# Reading a nanobody's interface with a GntR-type protein

The target is an HTH gntR-type domain-containing protein: MIRRSTLRSQIASALRDEILAGRLATGRPFTVKEIAEQYGVSATPVREALVDLAAQGLLDIEQHRGFRVREYTLQDYREMCDARRLVVDSLFRDDGPGPRSGADAGAGSGSEAGDDAGGAAGAGSSGGARTGPLSAVDPAALASVRRRADAAQRAARAGDLDVLIAYDLRFWRELSGLLGNSHICDFLDRLRVQCWVYAVPQLRARPRLCGRLWAGHGALLDAVEAGDGAAAREIIASYDAHALAQVEEAAGEVRGRPDEGPEGP

The starting binder is a nanobody: QGQLVESGGGLVQPGGSLRLSCADAGDAFAFSTLAWYRQAPGKERELVARIYTLGSTRYADFVKGRFTISRDNAKSTLYLQMNSLKPEDTAMYYCARRDLGPEGNEYWGQGTRVTVSA

Predicted complex (target, then binder):
Amino acid sequence: MIRRSTLRSQIASALRDEILAGRLATGRPFTVKEIAEQYGVSATPVREALVDLAAQGLLDIEQHRGFRVREYTLQDYREMCDARRLVVDSLFRDDGPGPRSGADAGAGSGSEAGDDAGGAAGAGSSGGARTGPLSAVDPAALASVRRRADAAQRAARAGDLDVLIAYDLRFWRELSGLLGNSHICDFLDRLRVQCWVYAVPQLRARPRLCGRLWAGHGALLDAVEAGDGAAAREIIASYDAHALAQVEEAAGEVRGRPDEGPEGP
Amino acid sequence: QGQLVESGGGLVQPGGSLRLSCADAGDAFAFSTLAWYRQAPGKERELVARIYTLGSTRYADFVKGRFTISRDNAKSTLYLQMNSLKPEDTAMYYCARRDLGPEGNEYWGQGTRVTVSA
Repeated sequence: MIRRSTLRSQIASALRDEILAGRLATGRPFTVKEIAEQYGVSATPVREALVDLAAQGLLDIEQHRGFRVREYTLQDYREMCDARRLVVDSLFRDDGPGPRSGADAGAGSGSEAGDDAGGAAGAGSSGGARTGPLSAVDPAALASVRRRADAAQRAARAGDLDVLIAYDLRFWRELSGLLGNSHICDFLDRLRVQCWVYAVPQLRARPRLCGRLWAGHGALLDAVEAGDGAAAREIIASYDAHALAQVEEAAGEVRGRPDEGPEGP
Repeated sequence: QGQLVESGGGLVQPGGSLRLSCADAGDAFAFSTLAWYRQAPGKERELVARIYTLGSTRYADFVKGRFTISRDNAKSTLYLQMNSLKPEDTAMYYCARRDLGPEGNEYWGQGTRVTVSA
């Protein structure tokens, strides 16, 4: 039981990497048997992993033909980015969800610690107290987010898309986990993964990625640690604008004068 | 935990061949991206070849079809078949494994020396 759950998770992670790197062609079906043979494992954990990925919006289930990588459009991408921005922006408003700390994970008292009816807290509660710094967060969790940020920035500057996507996704998931409730974190993670499914083929078609990929992860974490919600929101807006510009440029084909190479964000 | 052990290096004449192996004692081999890197004295470590979990491959430009990376998931072993070796291929060769699970760890072997000289 426990071993099967771990195996399912490992398979799902490996397949997610193949999908996000564009090594599984979009629109071409594949079967549980093909994947199980490739990994040298039984069909059951593979099927379970593929169903999980379909539920996350990475795959479509094809009756009698297996699975295929889900195809998104540019309009889908724009809408997903907009939805993601609206939700992330809410995390940095005065009345947004507060940071989630490791100390709170052990309390388990539900609304007792936040006993709004407990006089002072209930009398003054407006929801705005949730936008403070990360001072109550487990230092190990902050260190983990920093490691993801550093790796993502390095990969972005080097144009290493495979490495960037892995650390970018972990950075955002871990950061969101510190700042909001688990439902917001899961929603944002799903949208971010779906956005990458569309963006990867567009970016990989570009002749050179060095210097073209967003590398503001460290600056964002600095702003969040400082409790500077306005700076965090501005950096996130820059991330979204950059990401959209890159995808739209790739879709539109680069045309320019001979001495000005392709347009960059 | 993972432990990567390279073998198969040695001294070979130009035009010769070697087959490098990398044995992995860990449990995540089948679900990891695997690669060979090399480092000549005084130079930066550089990618030679990479093989992904579903079998697709990527080679550095200098390989020019001379090397073939492969994996045997049943034996938890990564291979590099090196043909038509040149003196500039002389280097310490390392295998690397990048796990794609929750931990995302990267593991490196100790390396095996390849020397190509008359």

The site is largely helical. It offers nonpolar surface at target Leu7, Ile11, Ala14 and Tyr39, acids at Asp17, Glu18, Asp160 and Asp162, and basic groups such as Arg23, Arg170 and Arg204. Numbering runs sequentially along each chain, without an antibody scheme.

Every structure and binding effect here is computed, not measured. Each mutant is built from and compared with the working design, the best so far.

## 1. F31I+L100T+G101D

Binder Phe31 lies against target Leu7, Gln10, Ile11, Ala14 and Tyr39, Leu100 meets target Asp17, and Gly101 grazes the site. Is F31I+L100T+G101D beneficial, detrimental or neutral?

Neutral, by prediction, so the working design stays. In a shifted pose, Ile31 keeps only target Gln10 and Tyr39, and binder Thr53 loses its hydrogen bonds to target Glu18. Thr100 may compensate by bonding to the target's Gln10 backbone.

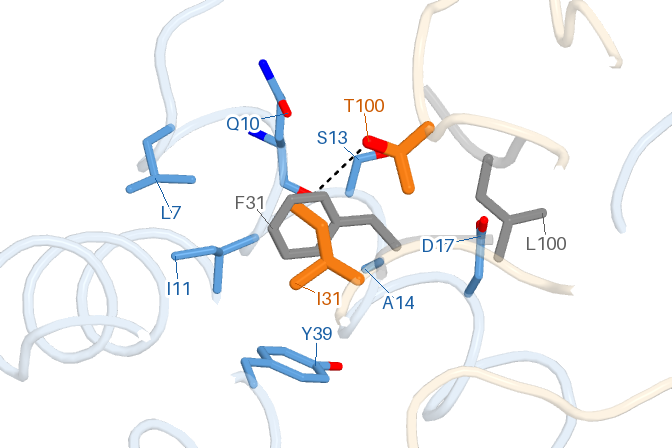
F31I and L100T, with old side chains gray, new ones orange, and target residues including Gln10, Asp17 and Tyr39 blue. Throughout, dashed lines are the polar contacts of just the one model drawn; some don't hold up in repeat predictions, and the text doesn't count them.

## 2. A30S+T53V

Binder Ala30 skims target Tyr39, while Thr53 rests against target Ala14 and hydrogen-bonds to Glu18 and Tyr39. Does A30S+T53V retain, exceed or fall short of the working design's binding?

It falls far short in the prediction, with no reliable pose. Valine resembles threonine but lacks its hydroxyl, so lost hydrogen bonds are the likely cause, although Ser30 may contribute.

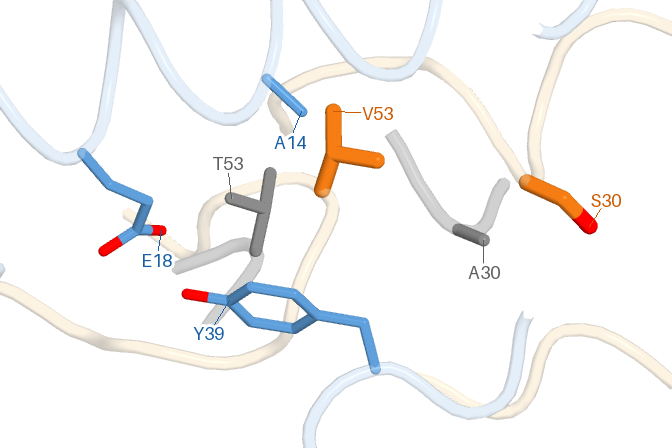
T53V and A30S beside target Ala14, Glu18 and Tyr39.

## 3. Y52K+G101T+E103K

Binder Tyr52 leans on target Arg23 and hydrogen-bonds to Asp162; the binder's Gly101 and Glu103 make only glancing contact. Does Y52K+G101T+E103K weaken or strengthen the grip?

It greatly weakens the predicted grip, leaving the binder's placement uncertain. Lys52 may be repelled by target Arg23, but its effect cannot be separated from the others.

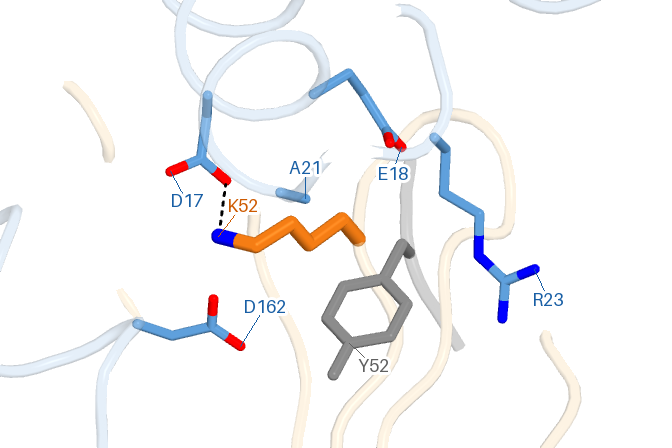
Y52K among target Glu18, Arg23 and Asp162.

## 4. T53E+E103R

Binder Thr53 bonds to target Glu18, and Glu103 just reaches target Arg148. In what direction, if any, does T53E+E103R move binding?

Sharply downward, as modelled, and no trustworthy pose emerges. Placing a carboxylate beside target Glu18 plausibly turns a hydrogen bond into repulsion, though Arg103 may share the blame.

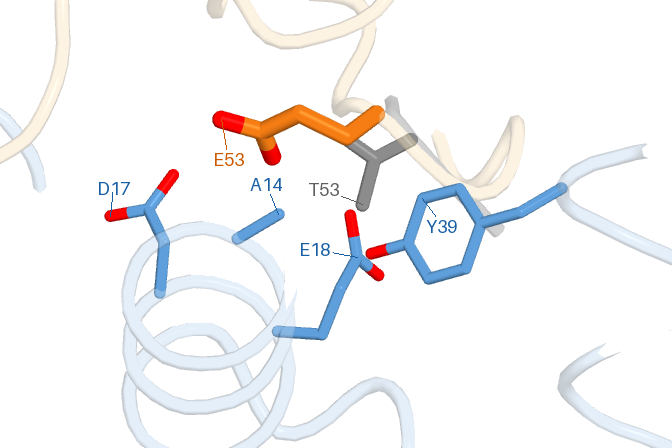
T53E near target Asp17, Glu18 and Tyr39.

## 5. T53Y

Binder Thr53, in CDR2, sits among target Ala14, Glu18 and Tyr39. Does T53Y give better affinity than the working design has?

No, far poorer predicted affinity, without a dependable pose. Tyrosine keeps a hydroxyl but carries it beyond a large ring, which probably cannot fit here.

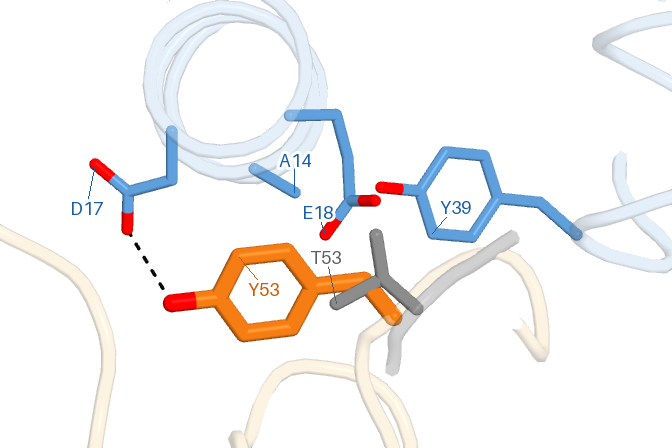
T53Y with target Ala14, Glu18 and Tyr39.

## 6. F31L+E103D+G104Q

Binder Phe31 covers the patch around target Ile11, while Glu103 and Gly104 in CDR3 hardly engage. Would you call F31L+E103D+G104Q beneficial, detrimental or neutral?

Neutral in the computation, and it is not kept. Leu31 loses target Leu7 and Ala14, but Asp103 forms a salt bridge with target Arg170 and Gln104 meets target Tyr167. Gains and losses may cancel.

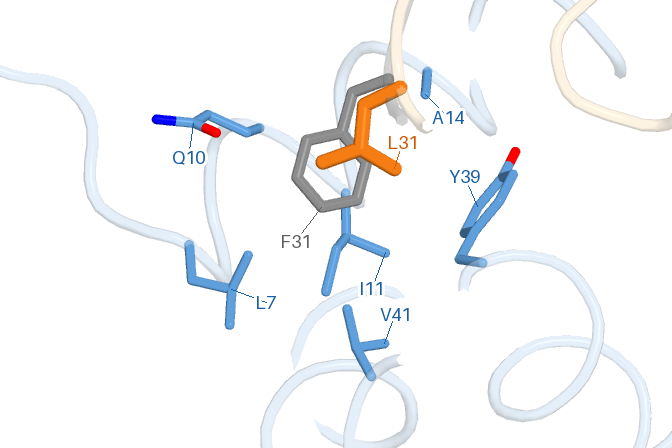
F31L facing target Leu7, Ile11, Ala14 and Tyr39.

## 7. A30R

Binder Ala30, in CDR1, only brushes target Tyr39. Does the A30R mutant match, exceed or fall short of the working design?

It exceeds it in predicted binding and becomes the working design. Arg30 hydrogen-bonds to the backbone of target Tyr39. The long side chain probably helps by delivering a donor to the helix end, which alanine cannot do.

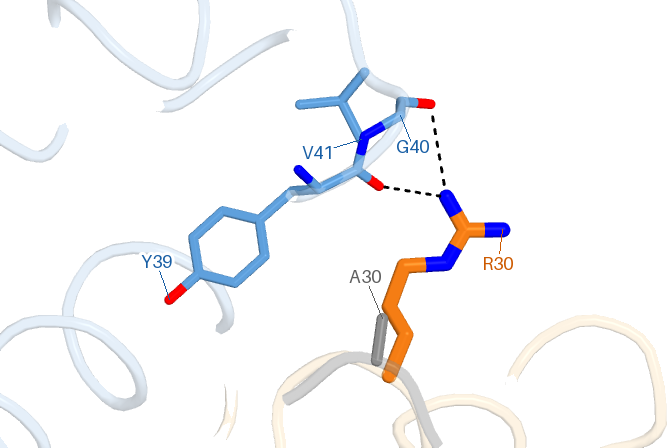
A30R beside target Tyr39, Gly40 and Val41.

## 8. N105Y

Binder Asn105, in CDR3, has marginal contact with target Arg170. Does N105Y loosen or tighten the grip?

Neither: the modelled grip is essentially unchanged, and asparagine stays. Tyr105 finds no lasting partner, so its ring apparently adds little to the interface.

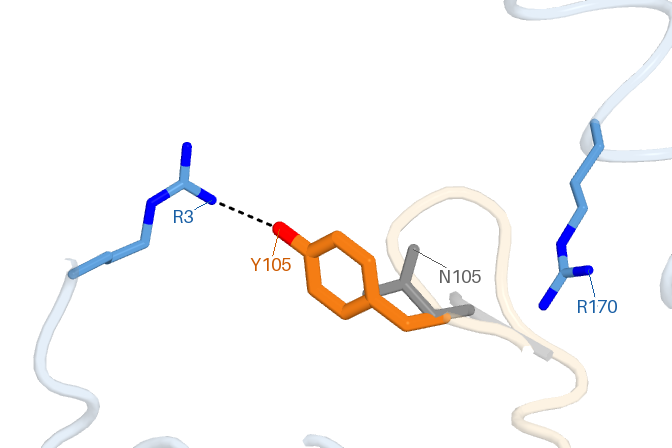
N105Y with target Arg3 and Arg170.

## 9. R58Y+P102W

Binder Arg58 forms a salt bridge with target Asp162 but lies near the like charges of Arg23 and Arg204. Binder Pro102 touches target Arg173. Which way, if any, does R58Y+P102W move binding?

Predicted binding stays put, as does the working design. Trp102 spreads across target Leu169, Arg173, Asp189 and Val193, while Tyr58 nearly disengages. Added packing and reduced repulsion may offset the lost salt bridge.

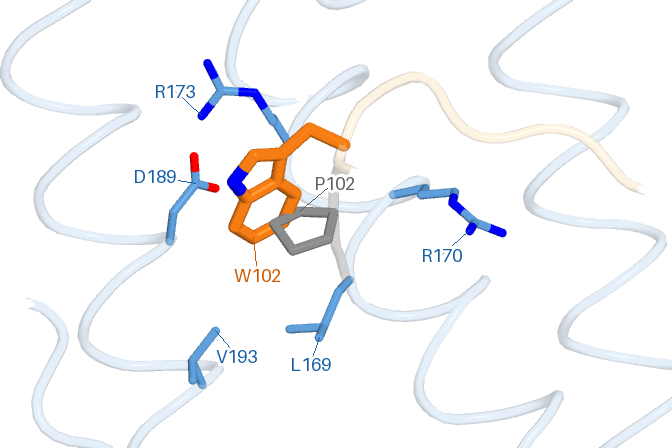
P102W among target Leu169, Arg173, Asp189 and Val193.

## 10. L54V+G104D

Binder Leu54 nestles among target Glu18, Leu24, Gln38 and Tyr39; Gly104 grazes target Arg170. Does L54V+G104D improve affinity?

No, computed affinity is much poorer, and the pose is unresolved. The shorter valine may underfill the space leucine occupies, though Asp104 could also disturb CDR3.

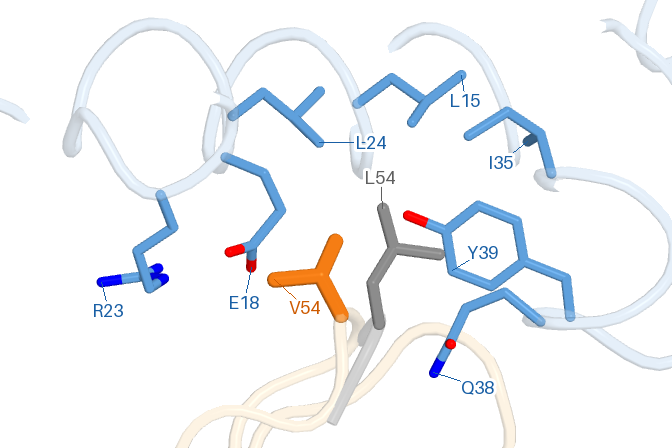
L54V surrounded by target Glu18, Leu24, Gln38 and Tyr39.

## 11. T33N+Y52N

Binder Thr33 skims target Asp17, and Tyr52 contacts target Ala21, Arg23 and Asp162. Is T33N+Y52N helpful, harmful or neutral?

Harmful, by prediction. Asn52 hydrogen-bonds to target Glu18 but gives up tyrosine's partners, and Asn33 remains peripheral. The new bond seemingly cannot replace the ring's reach, although neither substitution is tested alone.

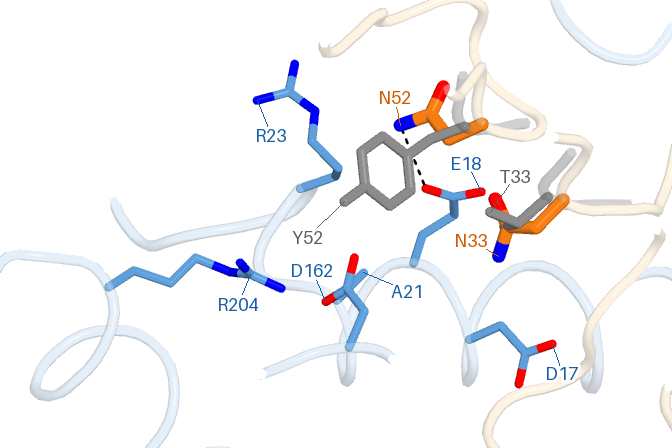
Y52N and T33N near target Asp17, Glu18, Arg23 and Asp162.

## 12. G104I+E106T

Binder Gly104 brushes target Arg170, while Glu106 lies against and hydrogen-bonds to target Tyr167. Does G104I+E106T retain, exceed or fall short of current binding?

It is predicted to fall short. Ile104 gains contact with target Arg148, Ala166, Tyr167 and Arg170, but Thr106 scarcely reaches Tyr167. The lost hydrogen bond, or glycine's lost flexibility, may outweigh those gains.

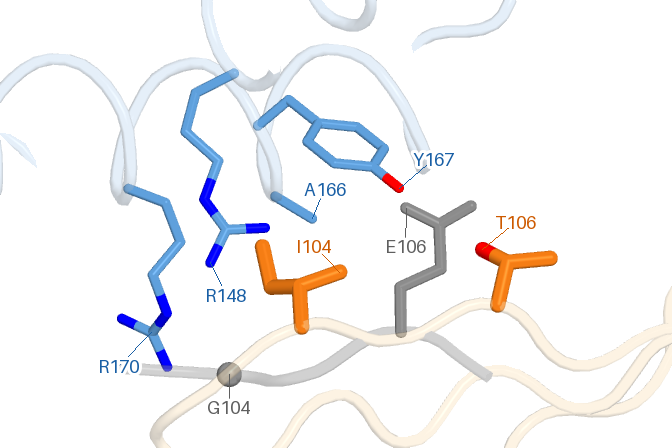
G104I and E106T with target Arg148, Ala166, Tyr167 and Arg170.

## 13. T53N+E103G

Binder Thr53 hydrogen-bonds to target Glu18 and Tyr39, and binder Glu103 now has no stable partner. Where, if anywhere, does T53N+E103G take binding?

Upward in the prediction, and both substitutions join the working design. Asn53 preserves threonine's bonds and adds another to the backbone of target Ala14. A compact, uncharged polar group seems to suit this spot, though Gly103, which only grazes target Arg170, may also help.

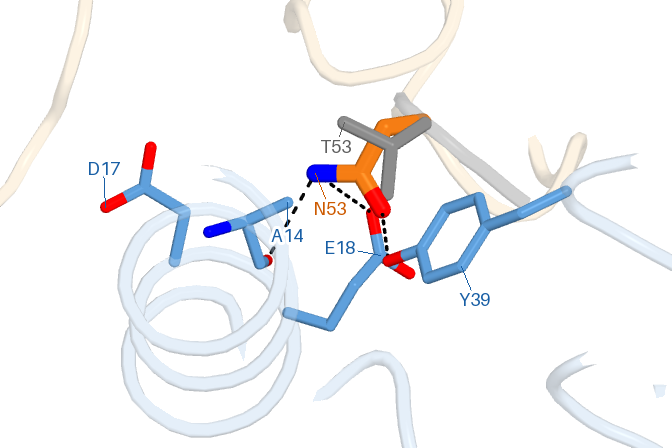
T53N beside target Ala14, Glu18 and Tyr39.

## 14. S56G+R98Q+N105Y

Binder Arg98 rests on target Val163, while Ser56 and Asn105 lightly touch target Arg23 and Arg170, respectively. Does S56G+R98Q+N105Y give better affinity?

Yes, better predicted affinity, and all three carry forward. The new residues make little contact themselves. Elsewhere, binder Arg58 gains target Arg204, Pro102 trades target Leu169 for Arg16, and Leu100 leaves target Leu20 and Ala21. These contacts do not clearly explain the gain.

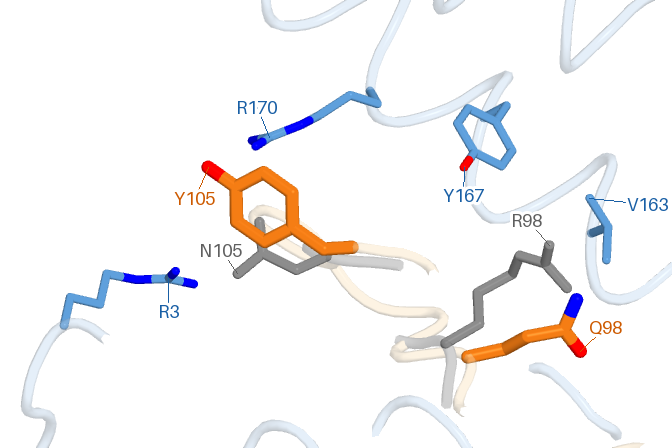
R98Q and N105Y near target Val163, Tyr167 and Arg170.

## 15. L54F+D99I+Y105S

Binder Leu54 fits against target Glu18, Gln38 and Tyr39, Asp99 sits near the like-charged target Asp17, and Tyr105 skims target Arg170. Does L54F+D99I+Y105S weaken or strengthen the hold?

It severely weakens the modelled hold. Yet Phe54 adds target Leu15, Leu24 and Ile35, and the Ile99 backbone bonds to target Arg170. The contacts leave the loss unexplained; crowding by the ring is one possibility.

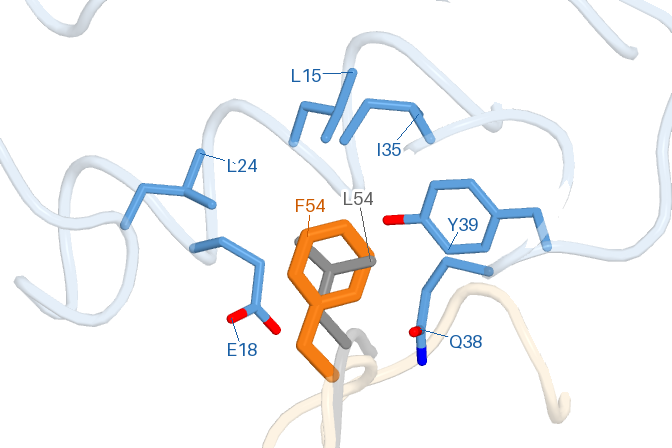
L54F among target Leu15, Leu24, Ile35 and Tyr39.

## 16. R50E+L54Y+R58K

Binder Arg50 forms salt bridges with target Asp160 and Asp162, Leu54 adjoins target Tyr39, and Arg58 bonds to the target's Ala21 backbone. Which describes R50E+L54Y+R58K: beneficial, detrimental or neutral?

Strongly detrimental, as computed, with no credible pose. Glu50 probably repels the target's aspartates, and Tyr54 may be too bulky, but no single cause is isolated.

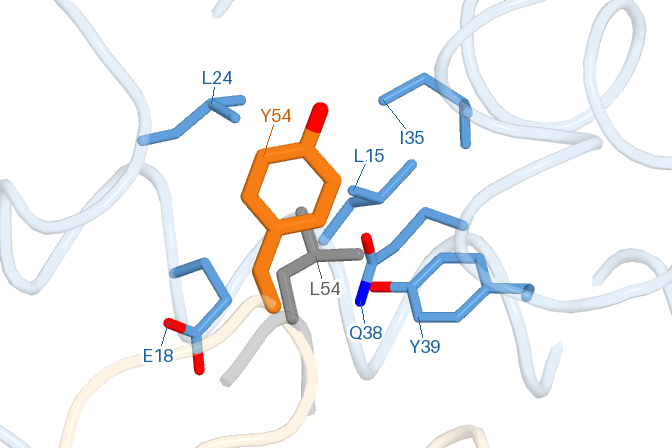
L54Y with target Glu18, Leu24, Ile35 and Tyr39.

## 17. G56A

Binder Gly56, in CDR2, is only just in contact with target Arg23. Does G56A retain, exceed or fall short of the working design's binding?

It falls short in the prediction, so glycine stays. Ala56 does press against target Arg23, so the cost may lie in the loop, where glycine permits backbone angles that alanine resists.

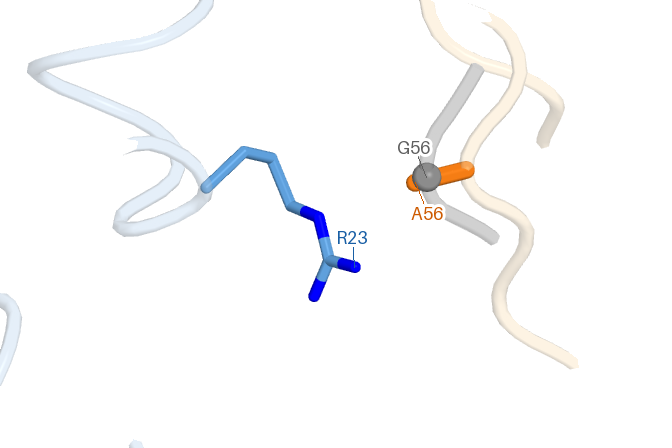
G56A next to target Arg23.

## What this target wants

The best design carries A30R+T53N+S56G+R98Q+E103G+N105Y and is predicted to bind far better than the start, with a confidently modelled interface.

Its sequence is: QGQLVESGGGLVQPGGSLRLSCADAGDAFRFSTLAWYRQAPGKERELVARIYNLGGTRYADFVKGRFTISRDNAKSTLYLQMNSLKPEDTAMYYCARQDLGPGGYEYWGQGTRVTVSA

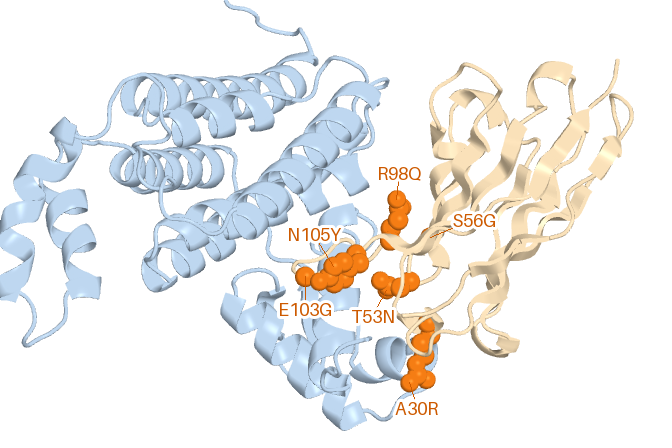
The final complex, with the target pale blue, the binder pale orange, and side chains that differ from the start as orange spheres.

The predictions favor an interface centered on CDR2. Binder position 53 suits a compact, uncharged hydrogen-bonding residue, asparagine or threonine, facing target Glu18 and Tyr39. Around it they favor Leu54 for nonpolar fit, Tyr52 spanning target Arg23 and Asp162, Arg50 pairing with target Asp160 and Asp162, and glycine over alanine at 56.

In CDR1, they favor Arg30 reaching the target's Tyr39 backbone and a hydrophobic residue at 31, where phenylalanine stays although mutants with leucine or isoleucine fare similarly. In CDR3, the backbone of Leu100 and Gly101 bonds to target Asp17, and Glu106 bonds to target Tyr167.

The predictions argue against nonpolar, acidic or bulky residues at binder position 53. More tentatively, since the evidence comes from combined substitutions, they discourage resizing Leu54, replacing Tyr52 or Glu106, and reversing the charge of Arg50. Extra contacts alone do not ensure better predicted binding.